# Nanobody design against a DUF6527 family protein

This site on a Flavobacteriaceae DUF6527 family protein mixes hydrophobic side chains with acidic and basic ones across strands and loops. A binder has to cover the greasy surface without leaving buried polar groups unpartnered. All structures and binding effects described here came from computation rather than experiment.

Target: MRKLFKGLWDFLFPKKFKIKHFEETPQNLDIDTIYIIADWSICFMCPCGCNSCIQLNTIPTVKPRWWYKLRFGKISIFPSIRRTTGCRSHFWITKSRLHWC

Starting nanobody: EVQLVESGGGLVQPGGSLRLSCTASGMTGEIILFGWYRQAPGNQRELAATITVLGRTNYADSVKGRFTISRDKNTVYLQMNSLKPEDTAVYYCHLVDVATEFSLENYWGQGTQVTVSS

Co-folded model of the target and the binder:
């Protein structure tokens, strides 16, 4: 039943991420959490449910590179995340909420 | 194919020094950072030190002031001074680089034994 209404549920109650700061990549990632790893990466579980870990480079001199804003406990990540293999998910994370493309 | 080749482990007396090295090859993307992790018998693997491609270092509290991580191109070093029996562990080289899907990849060496015993 819950899966049949998933689309309406996501529209009314967009997924909201928690934020945690680590000095190293955690061995286990919670599906609802975005991890900021020191000054060199952001990691989180792919929000499609495929159990893939996504880890994005934040070092400015290495490409591709992502950056983020933290305001009032909410994270926005730039640019969008587009997977070219696996589940091929494409989304934004804006103010700690998931926005599908 | 990424390969990490570690060397420099061994047996040393308390207060002694060892220098570990690890040479990376086969990378297709840019290096993000190197690290050294260690695992003592009966313990989980723990971070000892990291160095980013920009040269920023980070150390576990247990090794600060005694260990120094450094990098020369594709080789990372760990200078270990004032060694204690508690430093006895297998030391693993760690590399993070850019993968083809844009997500970062983590690679590990096979480990080198460091034993500090009188």
């Amino acid at each position: 039943m819950r899966k049949l209404f998933k689309g309406l549920w996501d529209f009314l109650f967009p997924k909201k991420f928690k934020i945690k700061h680590f000095e190293e990549t955690p061995q286990n990632l919670d599906i609802d959490t975005i991890y900021i790893i020191a000054d060199w990466s952001i990691c989180f579980m792919c929000p499609c449910g495929c159990n893939s870990c996504i880890q994005l480079n934040t070092i400015p001199t290495v490409k591709p590179r992502w950056w983020y804003k933290l305001r009032f406990g909410k994270i926005s990540i730039f640019p969008s995340i587009r997977r070219t293999t696996g589940c091929r998910s494409h989304f934004w994370i804006t103010k700690s909420r998931l926005h599908w493309c | 194919e990424v390969q990490l080749v570690e060397s420099g482990g061994g047996l040393v007396q308390p207060g002694g020094s060892l220098r570990l090295s690890c040479t990376a090859s086969g990378m297709t993307g840019e290096i993000i950072l190197f690290g050294w992790y260690r695992q003592a018998p009966g313990n989980q693997r723990e971070l000892a030190a990291t160095i980013t491609v920009l040269g920023r270092t980070n150390y576990a509290d247990s090794v600060k002031g005694r260990f120094t991580i450094s990098r020369d191109k594709n080789t990372v070093y760990l200078q270990m001074n004032s060694l204690k029996p508690e430093d006895t562990a297998v030391y693993y080289c760690h590399l993070v680089d850019v993968a083809t899907e844009f997500s970062l990849e983590n690679y590990w060496g096979q480990g080198t034994q460091v034993t500090v015993s009188s």

Numbering is sequential along each chain, not by an antibody scheme. Residues belong to the binder unless marked as the target's. Each step modified the reference, meaning the best design so far.

1. T52R replaced a CDR2 threonine that grazed target D39, W40 and I59. L104I altered a CDR3 leucine that lay against target W40, Q55, L56 and N57 and paired backbones with that glutamine. Predicted binding was far weaker than for the starting design. No reliable pose emerged, so contacts could not explain the loss.

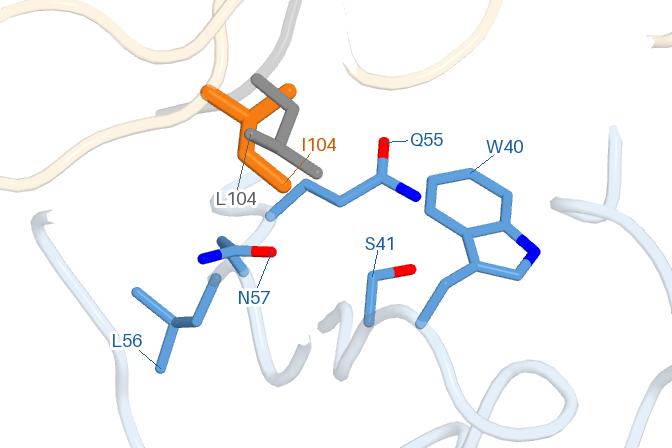
L104I beside target W40, Q55 and N57, with the old side chain gray, the new one orange and target residues blue. These views use one predicted model apiece and draw its polar contacts as dashes; the text counts only contacts that most of the models share.

2. R56L, V96F and E101L changed residues that respectively formed a salt bridge with target D39, touched target W40, and bonded to target R83 and T85. The variant was predicted to be far inferior to the reference. It could not be placed reliably; removing salt bridges and crowding the tryptophan were both plausible causes.

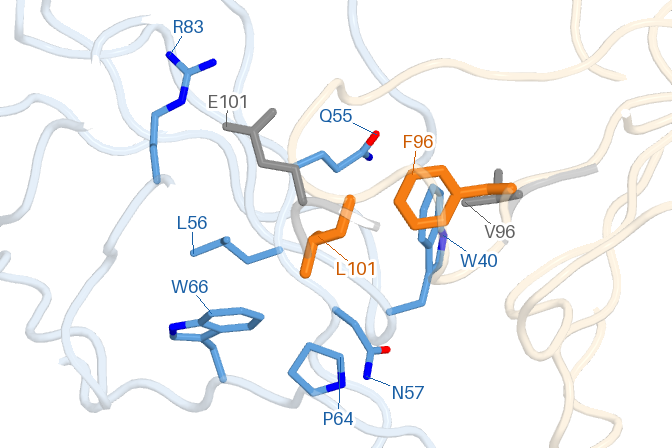
E101L and V96F, laid onto the earlier design's pose, with target W40, W66 and R83.

3. N58R replaced a CDR2 residue grazing target E23, N106E replaced a hydrogen-bond partner of target Q55, and L104I again altered the leucine beside target W40. Modelled affinity matched the reference, which was kept. R58 formed a salt bridge with target E23 and E106 bonded to target T25, while I104 lost target W40 and the backbone pairing. Gains and losses may have cancelled.

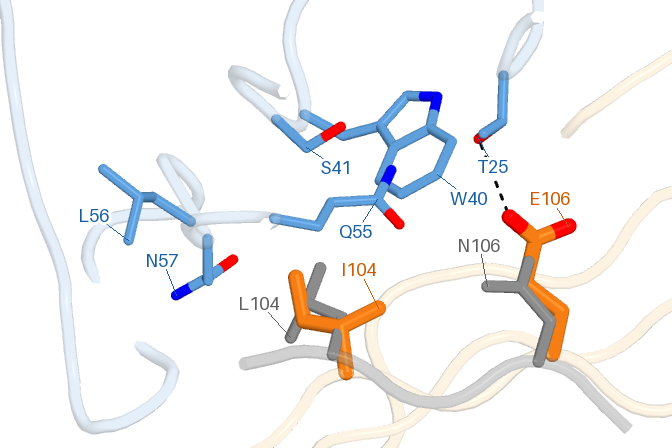
L104I and N106E with target T25, W40 and Q55.

4. T52R lengthened the threonine near target D39, L54D replaced a leucine resting on target I59 and T61, and E105R reversed a CDR3 charge with no steady partner. Predicted binding improved, and all three substitutions were carried forward. R52 formed a salt bridge and a backbone hydrogen bond with target D39, while D54 made only light contact. Framework R45 also paired with target E24. Better matching of the acidic loops probably helped, although no substitution was isolated.

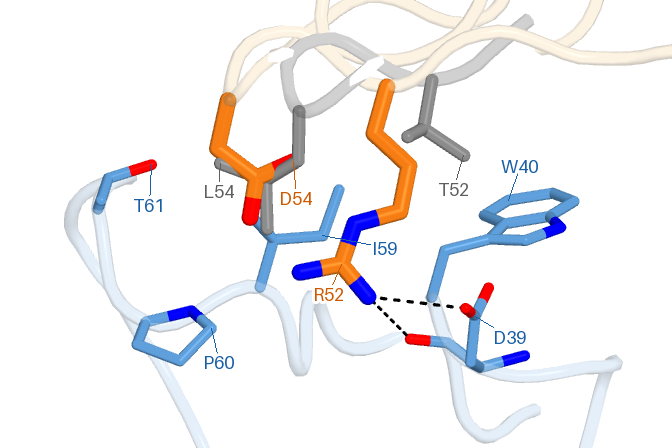
T52R and L54D with target D39, I59 and T61.

5. I32N replaced a CDR1 residue lying on target N57, I59 and V62, R52F replaced the partner of target D39, and D54L restored leucine near target T61. Computed binding strength fell far below the reference. N32 kept only target V62, and F52 touched target D39 without bonding to it. Both changes likely suited their surroundings poorly.

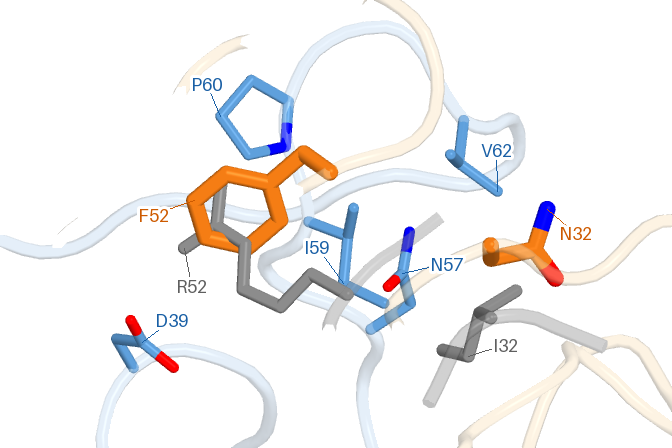
R52F and I32N with target D39, I59 and V62.

6. E30V changed a CDR1 residue skimming target V62, while I32L and L104I swapped isomers against target I59 and W40, respectively. The modelled binder was inferior to the reference. L32 kept the same partners, but I104 again lost target W40 and the backbone bond to target Q55. Branching nearer the backbone may have fitted this strand badly.

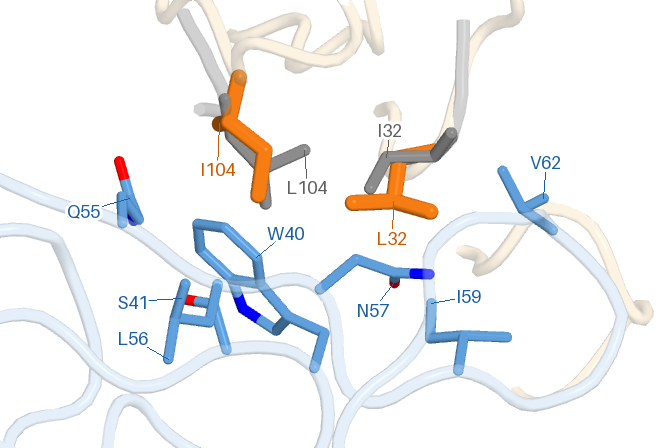
L104I and I32L with target W40, Q55 and I59.

7. N58T altered the light contact with target E23, while H94Q and V96L changed CDR3 residues resting on target W40. The variant showed a large predicted loss in affinity. With no dependable pose, disturbed packing around the tryptophan remained only a guess.

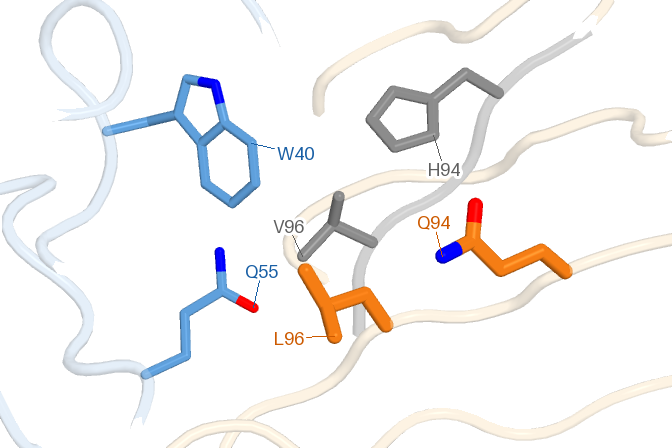
V96L and H94Q with target W40 and Q55.

8. R56K changed a residue grazing target D39, and S103H one bonded to the target Q55 backbone. F102W enlarged the CDR3 ring seated among target I54, L56, W66, I81 and R83. Predicted binding was about unchanged, and the reference stayed. W102 occupied much the same pocket, and a salt bridge from K56 to target D39 perhaps offset the bonds that H103 and L104 lost to target Q55.

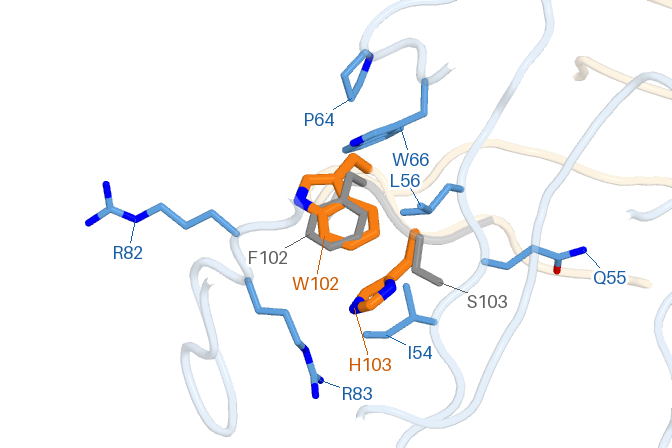
F102W and S103H with target Q55, W66 and R83.

9. L33F enlarged a CDR1 contact with target W40, R56E reversed the charge near target D39, and S103K replaced the serine bonded to target Q55. Computed binding strength was level with the reference, which was retained. F33 still met the tryptophan, E56 had no steady partner, and K103 bonded to the target C53 backbone. These positions apparently allowed some latitude.

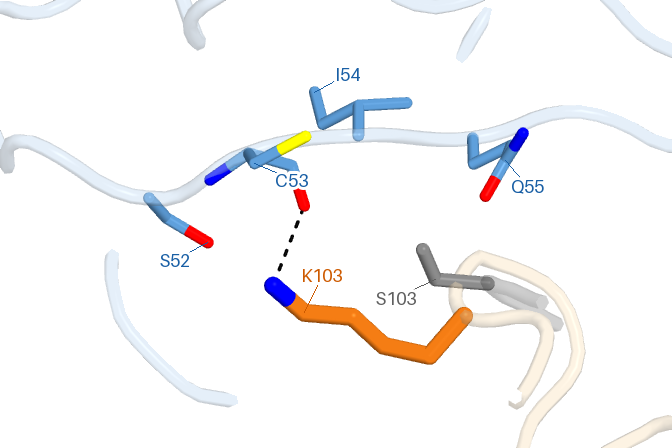
S103K with target C53, I54 and Q55.

10. H94M changed a contact with target W40, F102M replaced the ring beside target W66, and N106H altered a residue bonded to target T25 and Q55. The binder was predicted to be inferior to the reference. M102 kept the pocket contacts, but M94 disengaged and R45 lost its salt bridge with target E24. The cost may therefore have arisen outside the pocket.

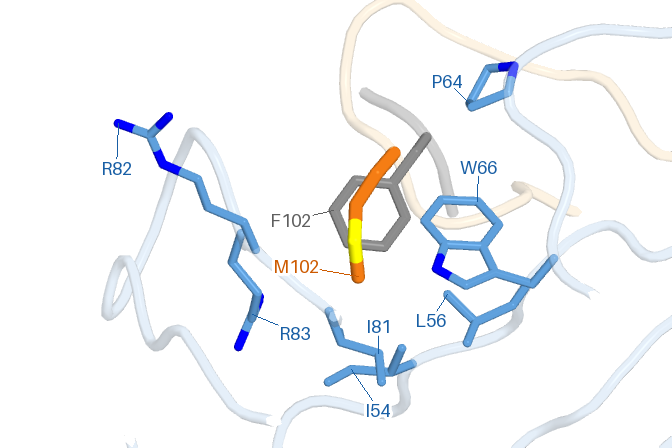
F102M with target L56, W66 and I81.

11. L33M, D54E and E101S changed residues that respectively touched target W40, skimmed target I59 and T61, and bonded to target T85. Modelled affinity dropped sharply relative to the reference. M33 kept its partner, E54 stayed peripheral and S101 lost the hydrogen bond. Framework bonds to target E23 and E24 also vanished, which probably contributed.

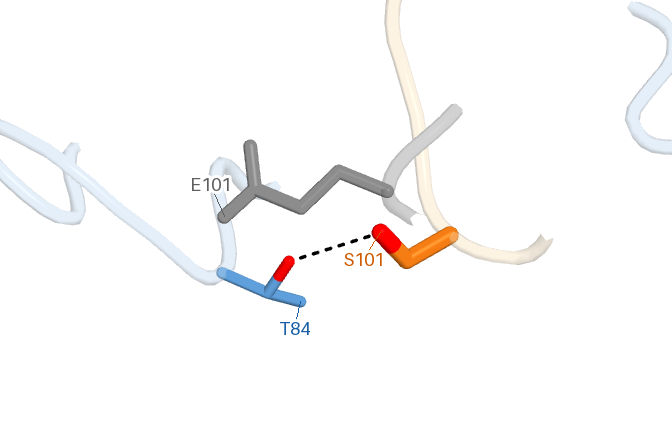
E101S near target T84, with the old binder laid onto the new pose.

12. V96L enlarged the valine against target W40, and F102Q replaced the ring among target L56, W66 and I81. Predicted binding deteriorated greatly. L96 still touched the tryptophan, whereas Q102 gave up the pocket contacts and bonded to the target R82 backbone. A polar amide was likely a poor replacement for buried hydrophobic surface.

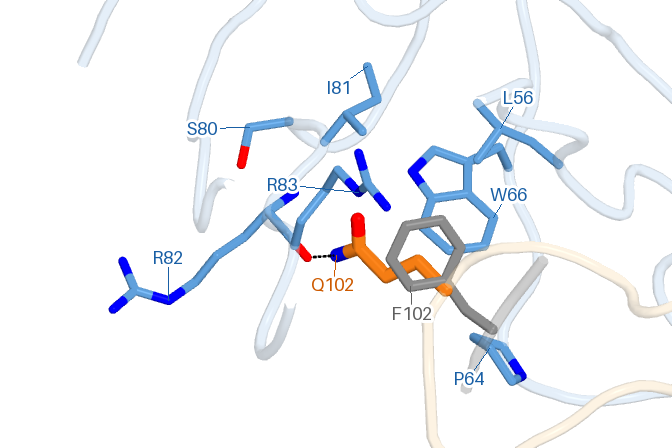
F102Q with target W66, I81 and R82.

13. I32G removed the side chain lying on target N57, I59 and V62, L33I reshaped a contact with target W40, and V53L extended a CDR2 residue skimming target T61. Computed binding was far weaker than for the reference. I33 and L53 made contacts, but G32 hardly reached the target, and R52 lost its bonds to target D39. Glycine may have loosened the seating of both binder loops.

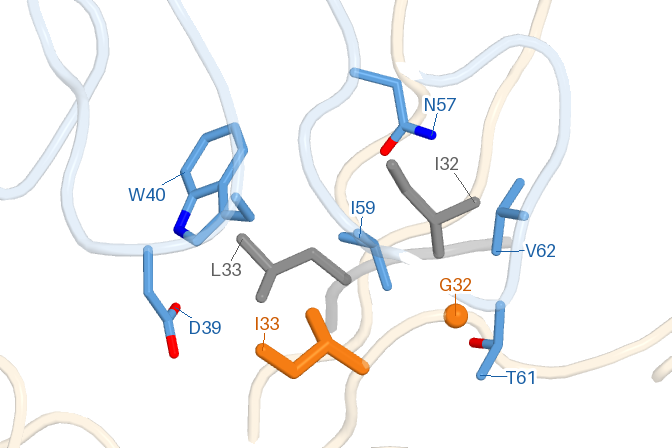
I32G and L33I with target W40, I59 and V62.

14. I32F enlarged the isoleucine on target I59, V98R replaced a CDR3 valine grazing target V62, and L104I altered the leucine along target Q55 to N57. The modelled binder was far inferior to the reference. F32 kept its partners and R98 bonded to the target K63 backbone, but I104 lost target L56, N57 and its backbone pairing. Poorer strand contact or the bulk of F32 could have been responsible.

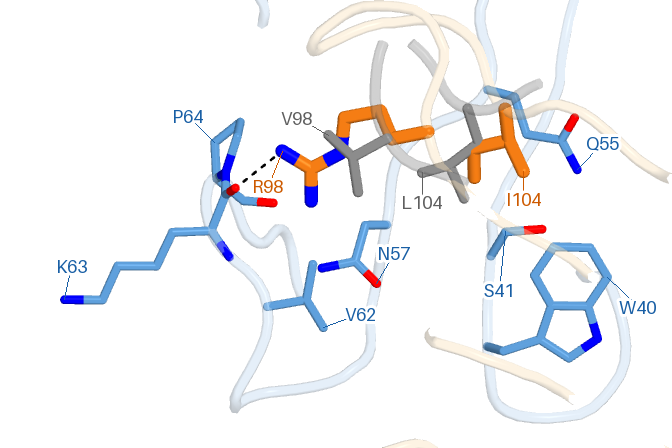
L104I and V98R with target W40, Q55 and K63.

15. E30M changed the glutamate skimming target V62, while L33P and L104M replaced leucines touching target W40. The variant showed a large loss in predicted affinity. No trustworthy pose was found, though proline, which restricts the backbone, may have distorted CDR1.

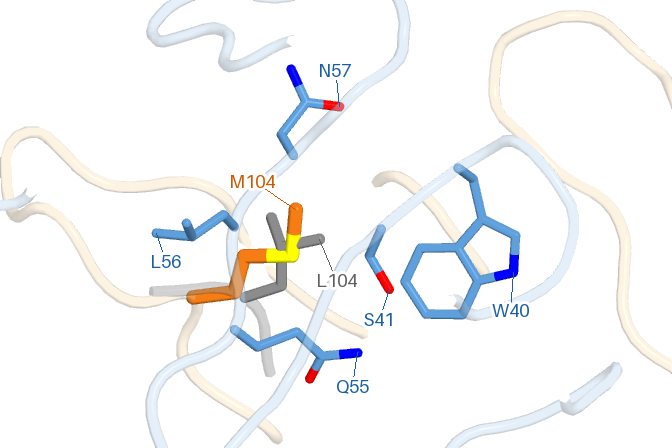
L104M with target W40, Q55 and L56.

16. N58R and V98R placed arginines at positions that only brushed target E23 and V62. Predicted binding improved, and the variant became the reference. R58 formed a salt bridge with target E23 and leaned on target A38, while R98 bonded to the target K63 backbone. Their added reach probably helped. Each had appeared earlier alongside L104I and another substitution, which may have masked a benefit.

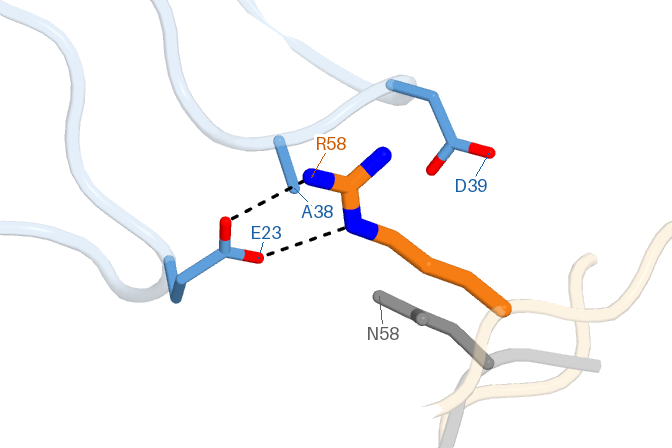
N58R with target E23, A38 and D39.

17. R58G removed the arginine paired with target E23, and F102Y added a hydroxyl to the ring among target L56, W66 and I81. Computed binding strength was lower than for the reference. G58 made no steady contact, while Y102 bonded to the target R82 backbone but lost target L56. The missing salt bridge was a likely cause, though the tyrosine could also have contributed.

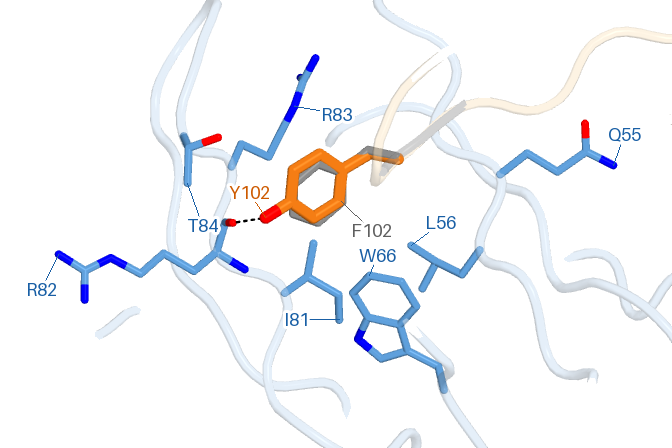
F102Y with target L56, W66 and R82.

The best design came from step 16 and was predicted to bind far better than the start. It carried T52R, L54D, N58R, V98R and E105R.

Final nanobody: EVQLVESGGGLVQPGGSLRLSCTASGMTGEIILFGWYRQAPGNQRELAATIRVDGRTRYADSVKGRFTISRDKNTVYLQMNSLKPEDTAVYYCHLVDRATEFSLRNYWGQGTQVTVSS

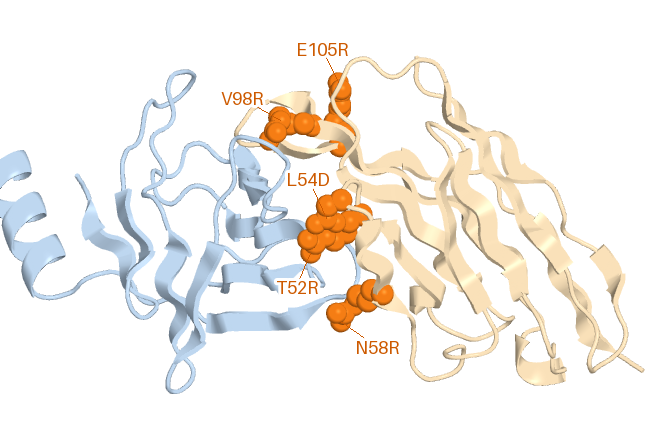
The final complex, with the target pale blue, the binder pale orange and side chains that differ from the start as orange spheres.

The predictions favored a hydrophobic centre bordered by long, basic side chains. In the centre, L33, V96 and L104 covered target W40, I32 met target V62, and F102 filled the pocket around target W66 while pairing backbones with target Q55. Phenylalanine at 33 and tryptophan at 102 also appeared tolerable. At the border, R52, R58 and R45 paired with target D39, E23 and E24, respectively, and R98 reached the target K63 backbone.

Because substitutions always came in groups, individual effects remained inferences. On that basis, the predictions favored keeping isoleucine at 32, valine at 96, glutamate at 101 and leucine at 104. They disfavored proline at 33, glutamine in the pocket at 102, and removal of the arginines at 52 and 58 that faced the target's acidic loops.